# Shaping a nanobody against a DUF1971 protein

Our target is a bacterial DUF1971 domain-containing protein: MKILPLNVTAYKQTPVFTENTIPAGMLHHHTTKKDSWGKICVQSGQLRYHILTDPSEEHVITPDNPGIIEPQTPHKVESMGSVEFFVEFYH

Our starting nanobody, numbered sequentially along the chain: DVQLVESGGGLVQPGGSLRLSCAASGFISSIDNMGWFRQAPGKEREFIGAIRLDTGYRYYAVSEKGRFTISRDNSKNTLYLQMNSLRPEDTAVYYCAATDLQYGTEYARFYQYWGQGTLVTVSS

Here is the predicted structure of the unmutated complex.
């Protein structure tokens, strides 16, 4: 999992999602926009984050361990019980 | 701001087809996804499908796959819903909606802009 480039700036946040409100587009196979990085920020609980490249990666996201989404990179999430999280976008 | 106006509703016989239109105007460059919902009397608003505007990727409710198709005309900023093999259970007010959320979503609460709706009645 990569880190955010030093020269990108946050420009947008999603609403807070729970295990019961995760958009279907996050549960399957999805990509961010061109030139847009994502930061998965868990406020409480845990989230499984899949990077659907070859080879694939799997990470557990917690309040202390954010997920980083590279531009146009296929990914999905799945809840690991109760969770609250949002995604912050950078460009 | 974004304005959405649905049209094309009406009375149709079972087994028939109908194409709904949604004309979008205003600051539409801020919108990432557009979708179709419907609401039958006494029921909650139901997701039909959505399209991601930058890629053209379409996402449908599992129950509607195969009968309904979303398309658009970029030159007219118009979203379409093609409905085939219509049944009396498809009778509802059909709504167009738009959101600035990059992830396609079935949840109506995440859509900020809504049209007034167009009535589709499927009856013999």
């Amino acid at each position: 999992m990569k880190i955010l480039p030093l020269n990108v700036t946050a420009y947008k946040q999603t609403p807070v999602f729970t295990e019961n409100t995760i958009p279907a587009g996050m549960l399957h196979h999805h990509t961010t926009k061109k030139d847009s990085w994502g930061k998965i920020c868990v406020q409480s609980g845990q989230l499984r984050y899949h990077i659907l490249t070859d080879p694939s990666e799997e990470h557990v996201i917690t309040p202390d361990n954010p997920g980083i989404i590279e531009p146009q990179t296929p990914h999905k999430v799945e809840s690991m019980g109760s969770v609250e999280f949002f995604v912050e976008f950078y460009h | 701001d974004v304005q959405l106006v649905e049209s094309g509703g009406g009375l149709v016989q079972p087994g028939g087809s109908l194409r709904l239109s949604c004309a979008a105007s205003g600051f539409i460059s801020s919108i990432d996804n557009m979708g179709w919902f419907r609401q039958a009397p006494g029921k909650e608003r139901e997701f039909i499908g959505a399209i991601r505007l930058d890629t053209g990727y379409r996402y449908y409710a599992v129950s509607e796959k195969g009968r309904f198709t979303i398309s658009r005309d970029n030159s007219k900023n118009t979203l379409y819903l093609q409905m085939n093999s219509l049944r009396p259970e498809d009778t509802a007010v059909y709504y167009c909606a738009a959101t600035d959320l990059q992830y396609g979503t079935e949840y109506a609460r995440f859509y900020q802009y809504w049209g007034q709706g167009t009535l589709v009645t499927v009856s013999s």

Nothing here is measured; every structure and every effect on binding is a computational prediction.

## CDR3 and the target's nonpolar surface

We begin with Leu101Ile + Phe110Tyr in the binder's CDR3 loop. Leu101 rests against the target's Thr14 and Phe17, and Phe110 against its Pro15 and Phe17. Within the binder, this change sharply decreases predicted affinity. No reliable complex emerges, so the starting sequence remains our working design. Perhaps this patch dislikes a shifted branch or an added hydroxyl, but we can't separate the two.

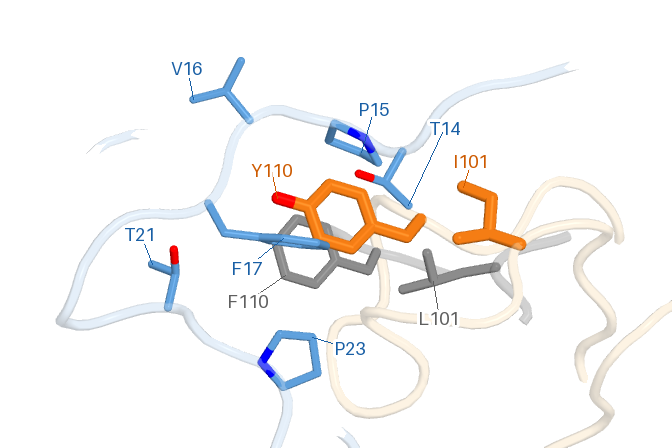
Leu101Ile + Phe110Tyr, with old side chains in gray, new ones in orange, and target residues including Thr14, Pro15 and Phe17 in blue. Only one of the repeated predictions is pictured each time, with dashes for its possible hydrogen bonds; some don't hold up in repeat predictions, and the text doesn't count them.

Now take Tyr103Ile + Thr105Leu. The binder's Tyr103 lies among target Pro23, Met26, His30, Val87 and Phe89 and hydrogen-bonds to target His75, while Thr105 leans on the same proline. The predicted consequence: greatly weakened binding. The binder can't be placed with confidence. Isoleucine probably fills less of the space than an aromatic ring, though the leucine may share the blame.

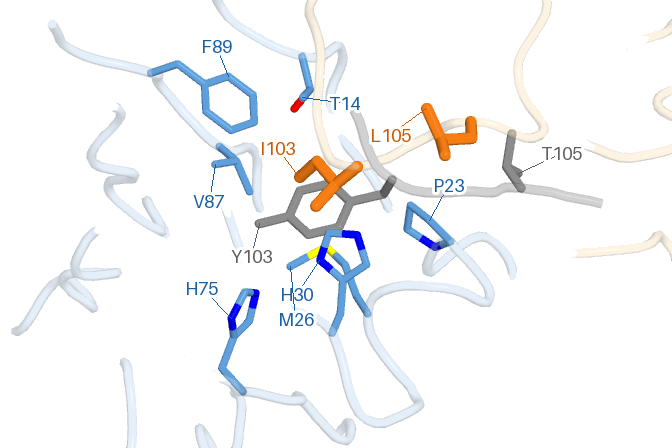
Tyr103Ile + Thr105Leu among target Pro23, Met26, His30, His75, Val87 and Phe89.

What about Thr105Asp alone, changing just the threonine against target Pro23? We evaluate its effect on binding, and the computed call is strongly unfavorable. Again there is no trustworthy complex. A likely reason is that a carboxylate, which prefers water, makes a poor neighbor for a proline ring.

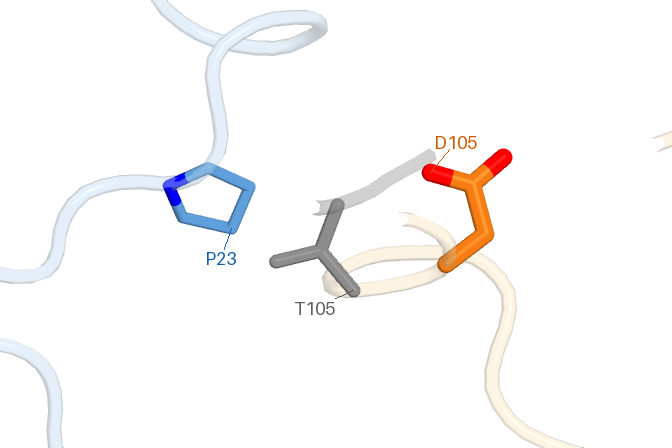
Thr105Asp beside target Pro23.

Further along the loop, Tyr107Asn replaces a ring that lies on target Thr21 and hydrogen-bonds to the backbone of target Asn20. Here's the takeaway: predicted binding holds about steady. Asparagine only grazes Thr21. The binder's Asp100 also stops packing against target Lys12, and its Glu106 loses a hydrogen bond to the target's Ala24 backbone. The contacts don't explain why these losses cost so little. We stay with the starting sequence.

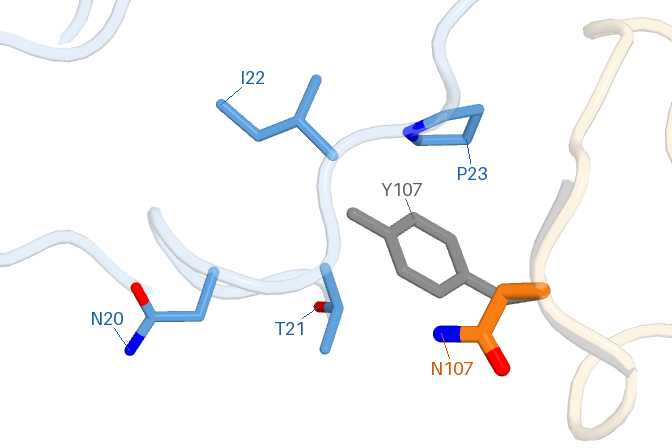
Tyr107Asn beside the target's stretch from Asn20 to Pro23.

## Around the target's His30 and Lys33

Next comes Gln102Glu + Gly104Asn. The binder's Gln102 sits against target Lys33 and Phe89, hydrogen-bonding to target Tyr11 and the Lys33 backbone. Gly104 bonds backbone to backbone with target Gly25. This change increases the binder's predicted affinity, and both substitutions enter the working design.

Glu102 now hydrogen-bonds to target His30 and nestles against it and Phe89. The Asn104 backbone reaches target Ala24 as well as Gly25, although binder Asp100 loses its packing on target Lys12. An acid plausibly suits a neighborhood of histidine and lysine, but either substitution could supply the gain.

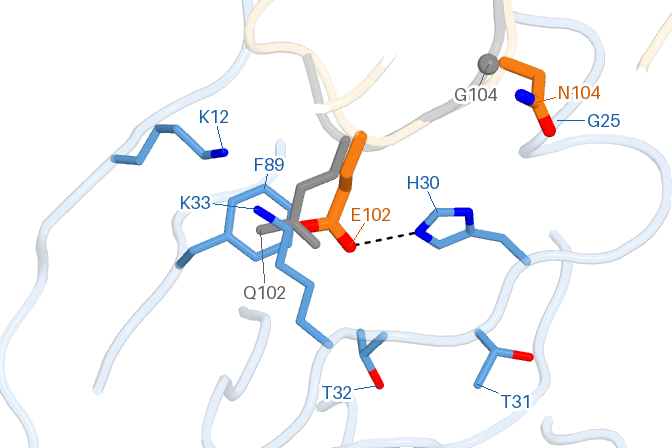
Gln102Glu + Gly104Asn with target Lys12, Gly25, His30, Lys33 and Phe89.

From there, Glu102Gly removes the side chain that meets target His30 and Phe89. The expected consequence: weakened binding. Glycine bonds to His30 through its backbone, and other contacts appear, including a hydrogen bond from binder Tyr103 to target His75. But Tyr103 leaves target Pro23, binder Tyr59 leaves target Ala24, and binder Asp32 loses its salt bridge to target Lys33. The glutamate probably both fills space and steadies the loop, and it stays.

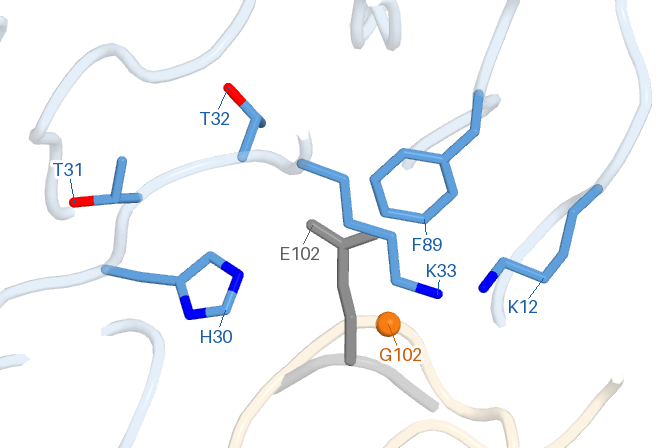
Glu102Gly with target Lys12, His30, Lys33 and Phe89.

Consider Glu102Ser + Asn104Gln, changing that same glutamate and the asparagine whose backbone meets target Ala24 and Gly25. For binding, the computed call is unfavorable. Serine only brushes target His30 and Phe89, while glutamine lies against Gly25 and keeps that backbone bond alone. The binder's Glu106 and Tyr107 lose their hydrogen bonds to the target backbone, with some contacts gained elsewhere. Like glycine, serine may be too small, though the glutamine could matter too.

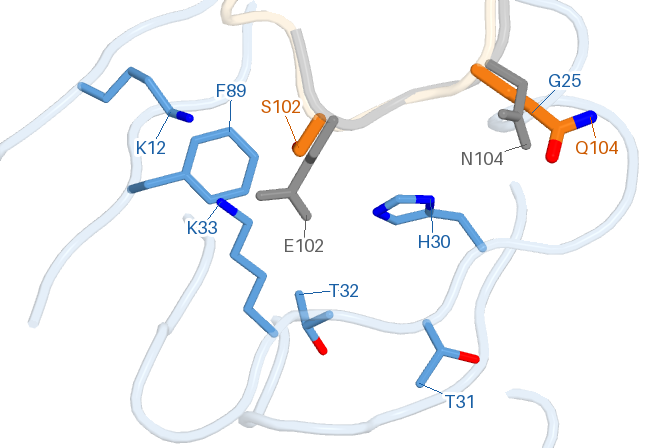
Glu102Ser + Asn104Gln with target Gly25, His30, Lys33 and Phe89.

Asp32Leu + Asn104Asp brings in CDR1, where Asp32 forms salt bridges with target Lys12 and Lys33. Asn104, remember, pairs with the target backbone at Ala24 and Gly25. Here's the takeaway: modelled binding deteriorates badly. We get no dependable arrangement to inspect. Taking an acid away from those lysines seems costly, but the new charge at 104 is also a suspect.

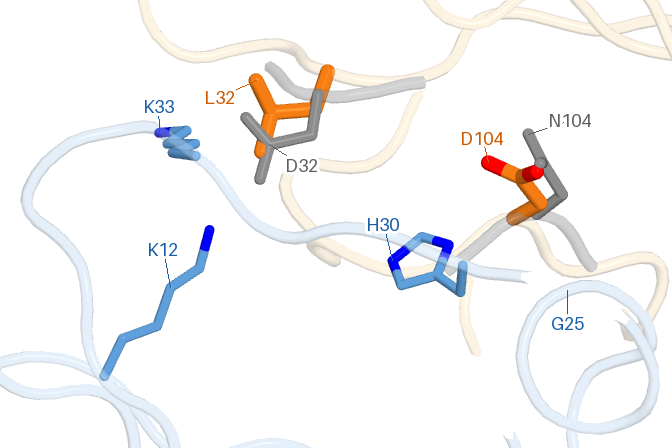
Asp32Leu + Asn104Asp with target Lys12, Gly25, His30 and Lys33.

In Asp54Glu + Glu102Ala, we lengthen a CDR2 residue that just skims target Lys33 and shorten the one against target His30 and Phe89. The change greatly decreases the binder's predicted affinity, leaving its position on the target uncertain. Alanine fits the idea that small residues serve poorly at 102, but this design doesn't isolate it.

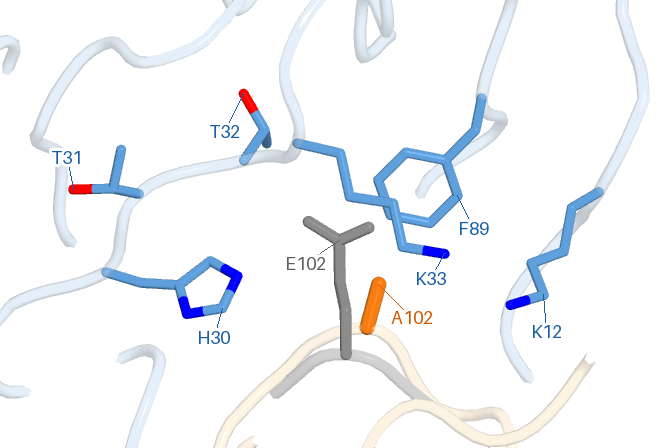
Glu102Ala with target Lys12, His30, Lys33 and Phe89.

Asp100Gln alters a CDR3 residue whose backbone hydrogen-bonds to target Lys12. Its predicted consequence: severely weakened binding. No convincing complex forms, and the contact alone doesn't tell us why, since glutamine has the same backbone. Perhaps aspartate supports the loop's shape, or its charge complements the lysine.

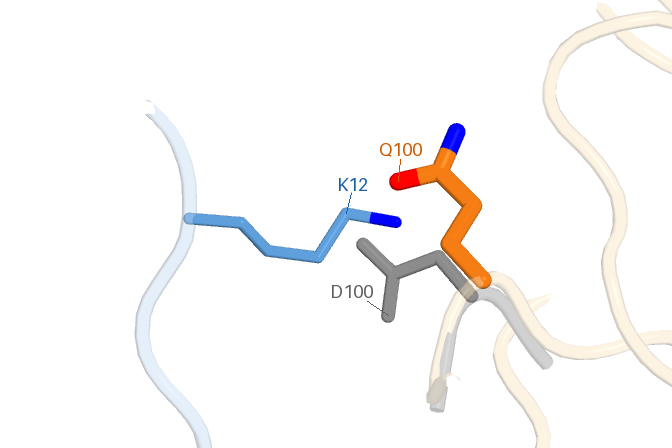
Asp100Gln beside target Lys12.

Now try Glu102Tyr + Asn104Leu, again replacing the glutamate at target His30 and Phe89 and the asparagine at target Ala24 and Gly25. Evaluated for predicted binding, the pair comes out roughly neutral. Tyrosine spreads across target His30, Thr32, Lys33 and Phe89 and bonds to the Lys33 backbone, while leucine keeps the backbone bond to Gly25. Broad packing may stand in for the acid, or one substitution may offset the other. The working design keeps Glu102 and Asn104.

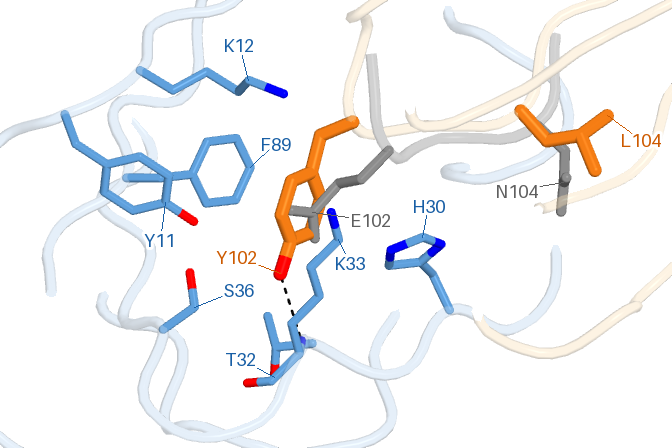
Glu102Tyr + Asn104Leu with target His30, Thr32, Lys33 and Phe89.

Asp54Arg + Thr105Ile reverses a charge at the fringe of target Lys33 and changes the threonine on target Pro23. The takeaway: expected binding deteriorates sharply. We have no reliable placement, so we can only speculate. Arginine may repel the lysine, and isoleucine may crowd the proline or lack a hydroxyl that the loop needs.

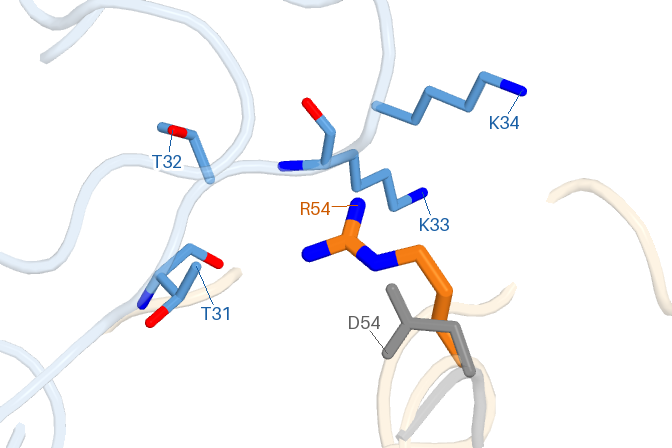
Asp54Arg, overlaid on the working design's pose, near target Thr31, Thr32, Lys33 and Lys34.

## The aromatic contacts and their neighbors

Turn to Tyr103Phe + Tyr107Leu. In the working design, Tyr103 touches target Thr14, Pro23, Met26, His30, Val87 and Phe89, while Tyr107 covers target Thr21 and bonds to the neighboring Asn20 backbone. Within the binder, this change decreases modelled affinity by a wide margin. No credible bound arrangement appears. The lost hydroxyl at 103, the different shape at 107, or both could be responsible.

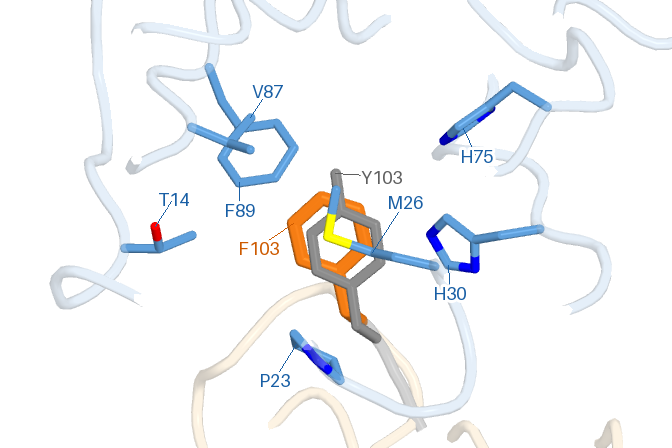
Tyr103Phe among target Thr14, Pro23, Met26, His30, His75, Val87 and Phe89.

Tyr107Ser changes only the ring that meets target Asn20 and Thr21. The computed consequence: much weaker binding, with no secure placement of the binder. It's tempting to call the ring essential, but recall that asparagine is tolerated here in the starting sequence. Serine may be too short, or the loop may now depend more on this position; the contacts don't settle it.

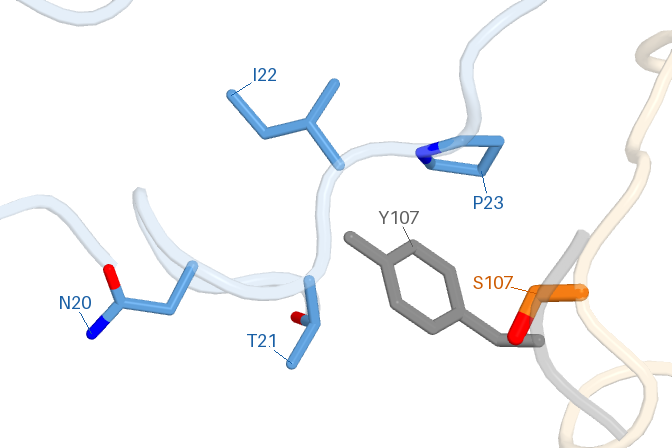
Tyr107Ser beside target Asn20, Thr21, Ile22 and Pro23.

Tyr107Phe + Arg109Gln removes the hydroxyl that bonds to target Asn20 and replaces an arginine that only grazes target Thr21. The call on predicted binding is favorable, and we carry both substitutions forward. Phe107 still rests on Thr21, Gln109 remains marginal, and binder Tyr103 slips off target Thr14. So the Asn20 bond appears dispensable. The gain might come from a less polar ring or from removing a positive charge.

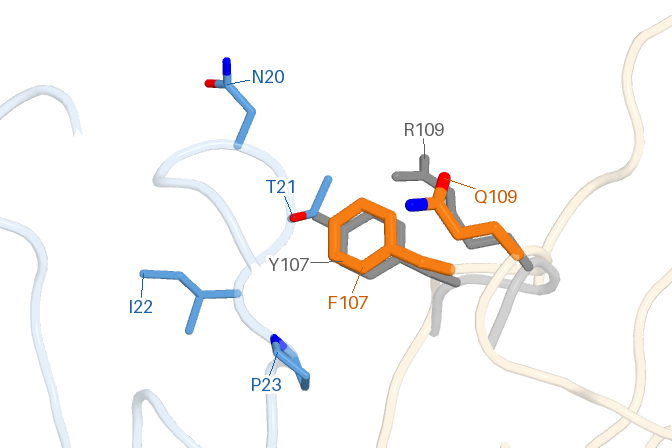
Tyr107Phe + Arg109Gln beside the target's stretch from Asn20 to Pro23.

Here is Asp54Glu by itself, adding a methylene to the acid that skims target Lys33. The takeaway: predicted binding deteriorates greatly. Yet Glu54 now packs against Lys33, and binder Glu102 gains contacts, including a salt bridge to target Lys12. Meanwhile, binder Arg52 loses its hydrogen bond to the target's Thr31 backbone, and binder Tyr59 leaves target Ala24. The longer side chain may displace CDR2, costing more than the new contacts repay.

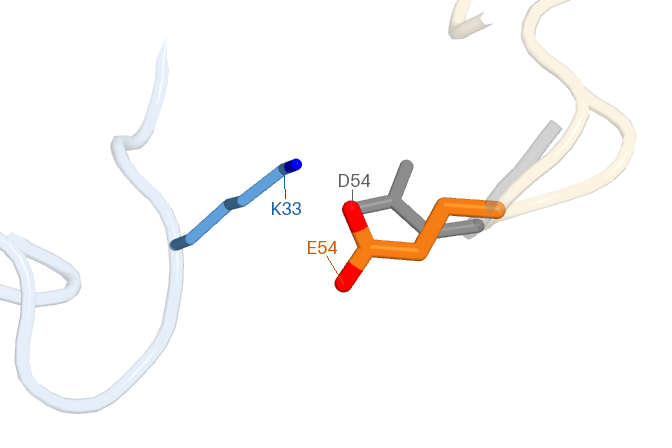
Asp54Glu beside target Lys33.

Phe110Asn exchanges a ring lying across target Pro15, Phe17 and Thr21 for a small amide. This substitution steeply decreases the binder's expected affinity, and the complex can't be modelled with confidence. Proline and phenylalanine offer a nonpolar surface, which asparagine probably covers poorly.

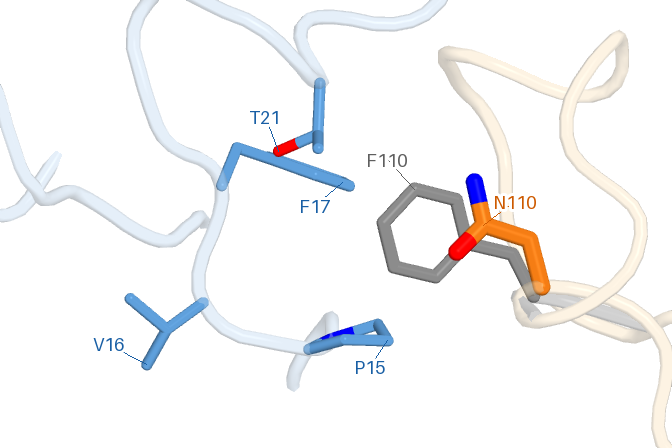
Phe110Asn, overlaid on the working design's pose, near target Pro15, Val16, Phe17 and Thr21.

Now Asn104Leu on its own, at a residue whose contact in the working design is a backbone hydrogen bond with target Gly25. The predicted consequence: strengthened binding, so leucine joins the working design. The backbone bond persists, and binder Tyr103 regains target Thr14. Leucine adds no evident contact of its own, so it may help indirectly, by seating the neighboring ring.

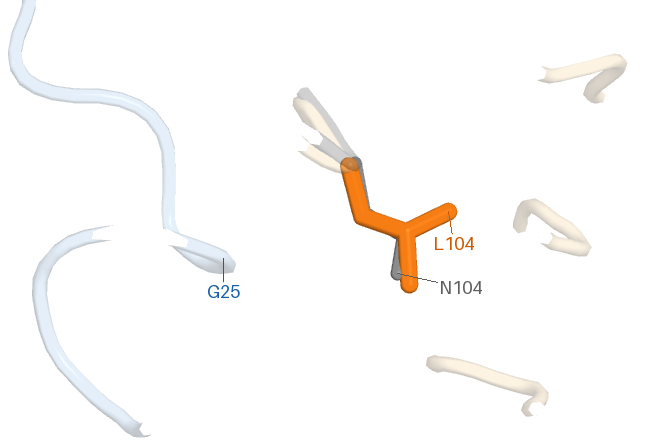
Asn104Leu beside target Gly25.

Tyr103Phe + Phe107Tyr takes a hydroxyl from the ring among target Thr14, Pro23, Met26, His30, Val87 and Phe89, and adds one to the ring on target Thr21. The computed call on binding is unfavorable, and neither substitution is kept. Phe103 retains the same neighbors, Tyr107 recovers the bond to target Asn20, and binder Glu102 and Leu104 gain hydrogen bonds to the target backbone. These contacts don't explain the decline, and we can't assign it to either ring.

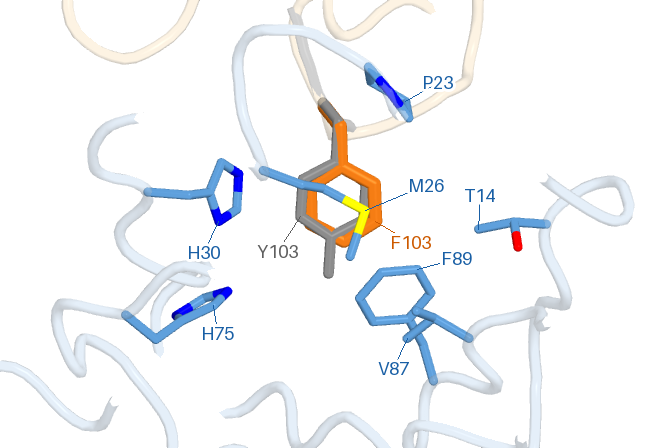
Tyr103Phe with target Thr14, Pro23, Met26, His30, His75, Val87 and Phe89.

## The whole interface

The best design overall carries Gln102Glu + Gly104Leu + Tyr107Phe + Arg109Gln. It is predicted to bind far better than the start, with a confidently modelled interface.

Its sequence: DVQLVESGGGLVQPGGSLRLSCAASGFISSIDNMGWFRQAPGKEREFIGAIRLDTGYRYYAVSEKGRFTISRDNSKNTLYLQMNSLRPEDTAVYYCAATDLEYLTEFAQFYQYWGQGTLVTVSS

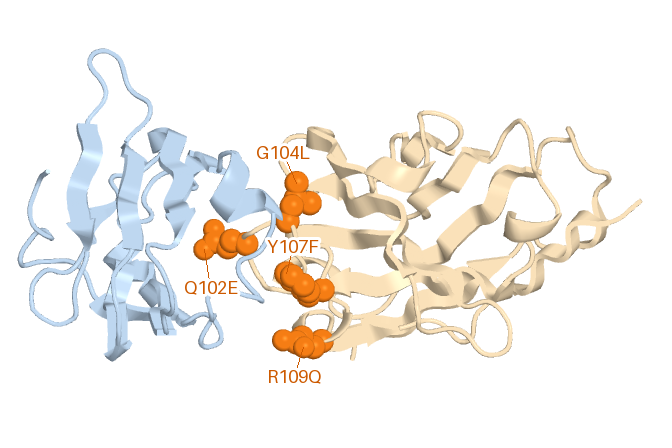
The whole final complex, with the target in pale blue, the binder in pale orange, and side chains that differ from the start as orange spheres.

So what does this target want? The predictions favor a CDR3 that covers its nonpolar surface. That means binder Tyr103 among target Pro23, Met26, His30, Val87 and Phe89, binder Leu101 and Phe110 around target Phe17, and binder Thr105 on target Pro23. Phenylalanine serves at binder position 107, at least alongside Gln109. At 104, the backbone bonds to target Gly25, and leucine is preferred to asparagine.

Around that core, the predictions favor acids facing the target's Lys12 and Lys33: the binder's Asp32, Asp100 and Glu102. They also favor a short aspartate at binder position 54, with nearby Arg52 and Tyr59 keeping their contacts.

What they discourage in the binder is a tiny side chain at 102, serine at 107, an acid at 105, a longer acid at 54, glutamine at 100, or a small polar residue at 110. And they give no automatic reward for extra hydrogen bonds or salt bridges, so judge each substitution by how the whole interface responds.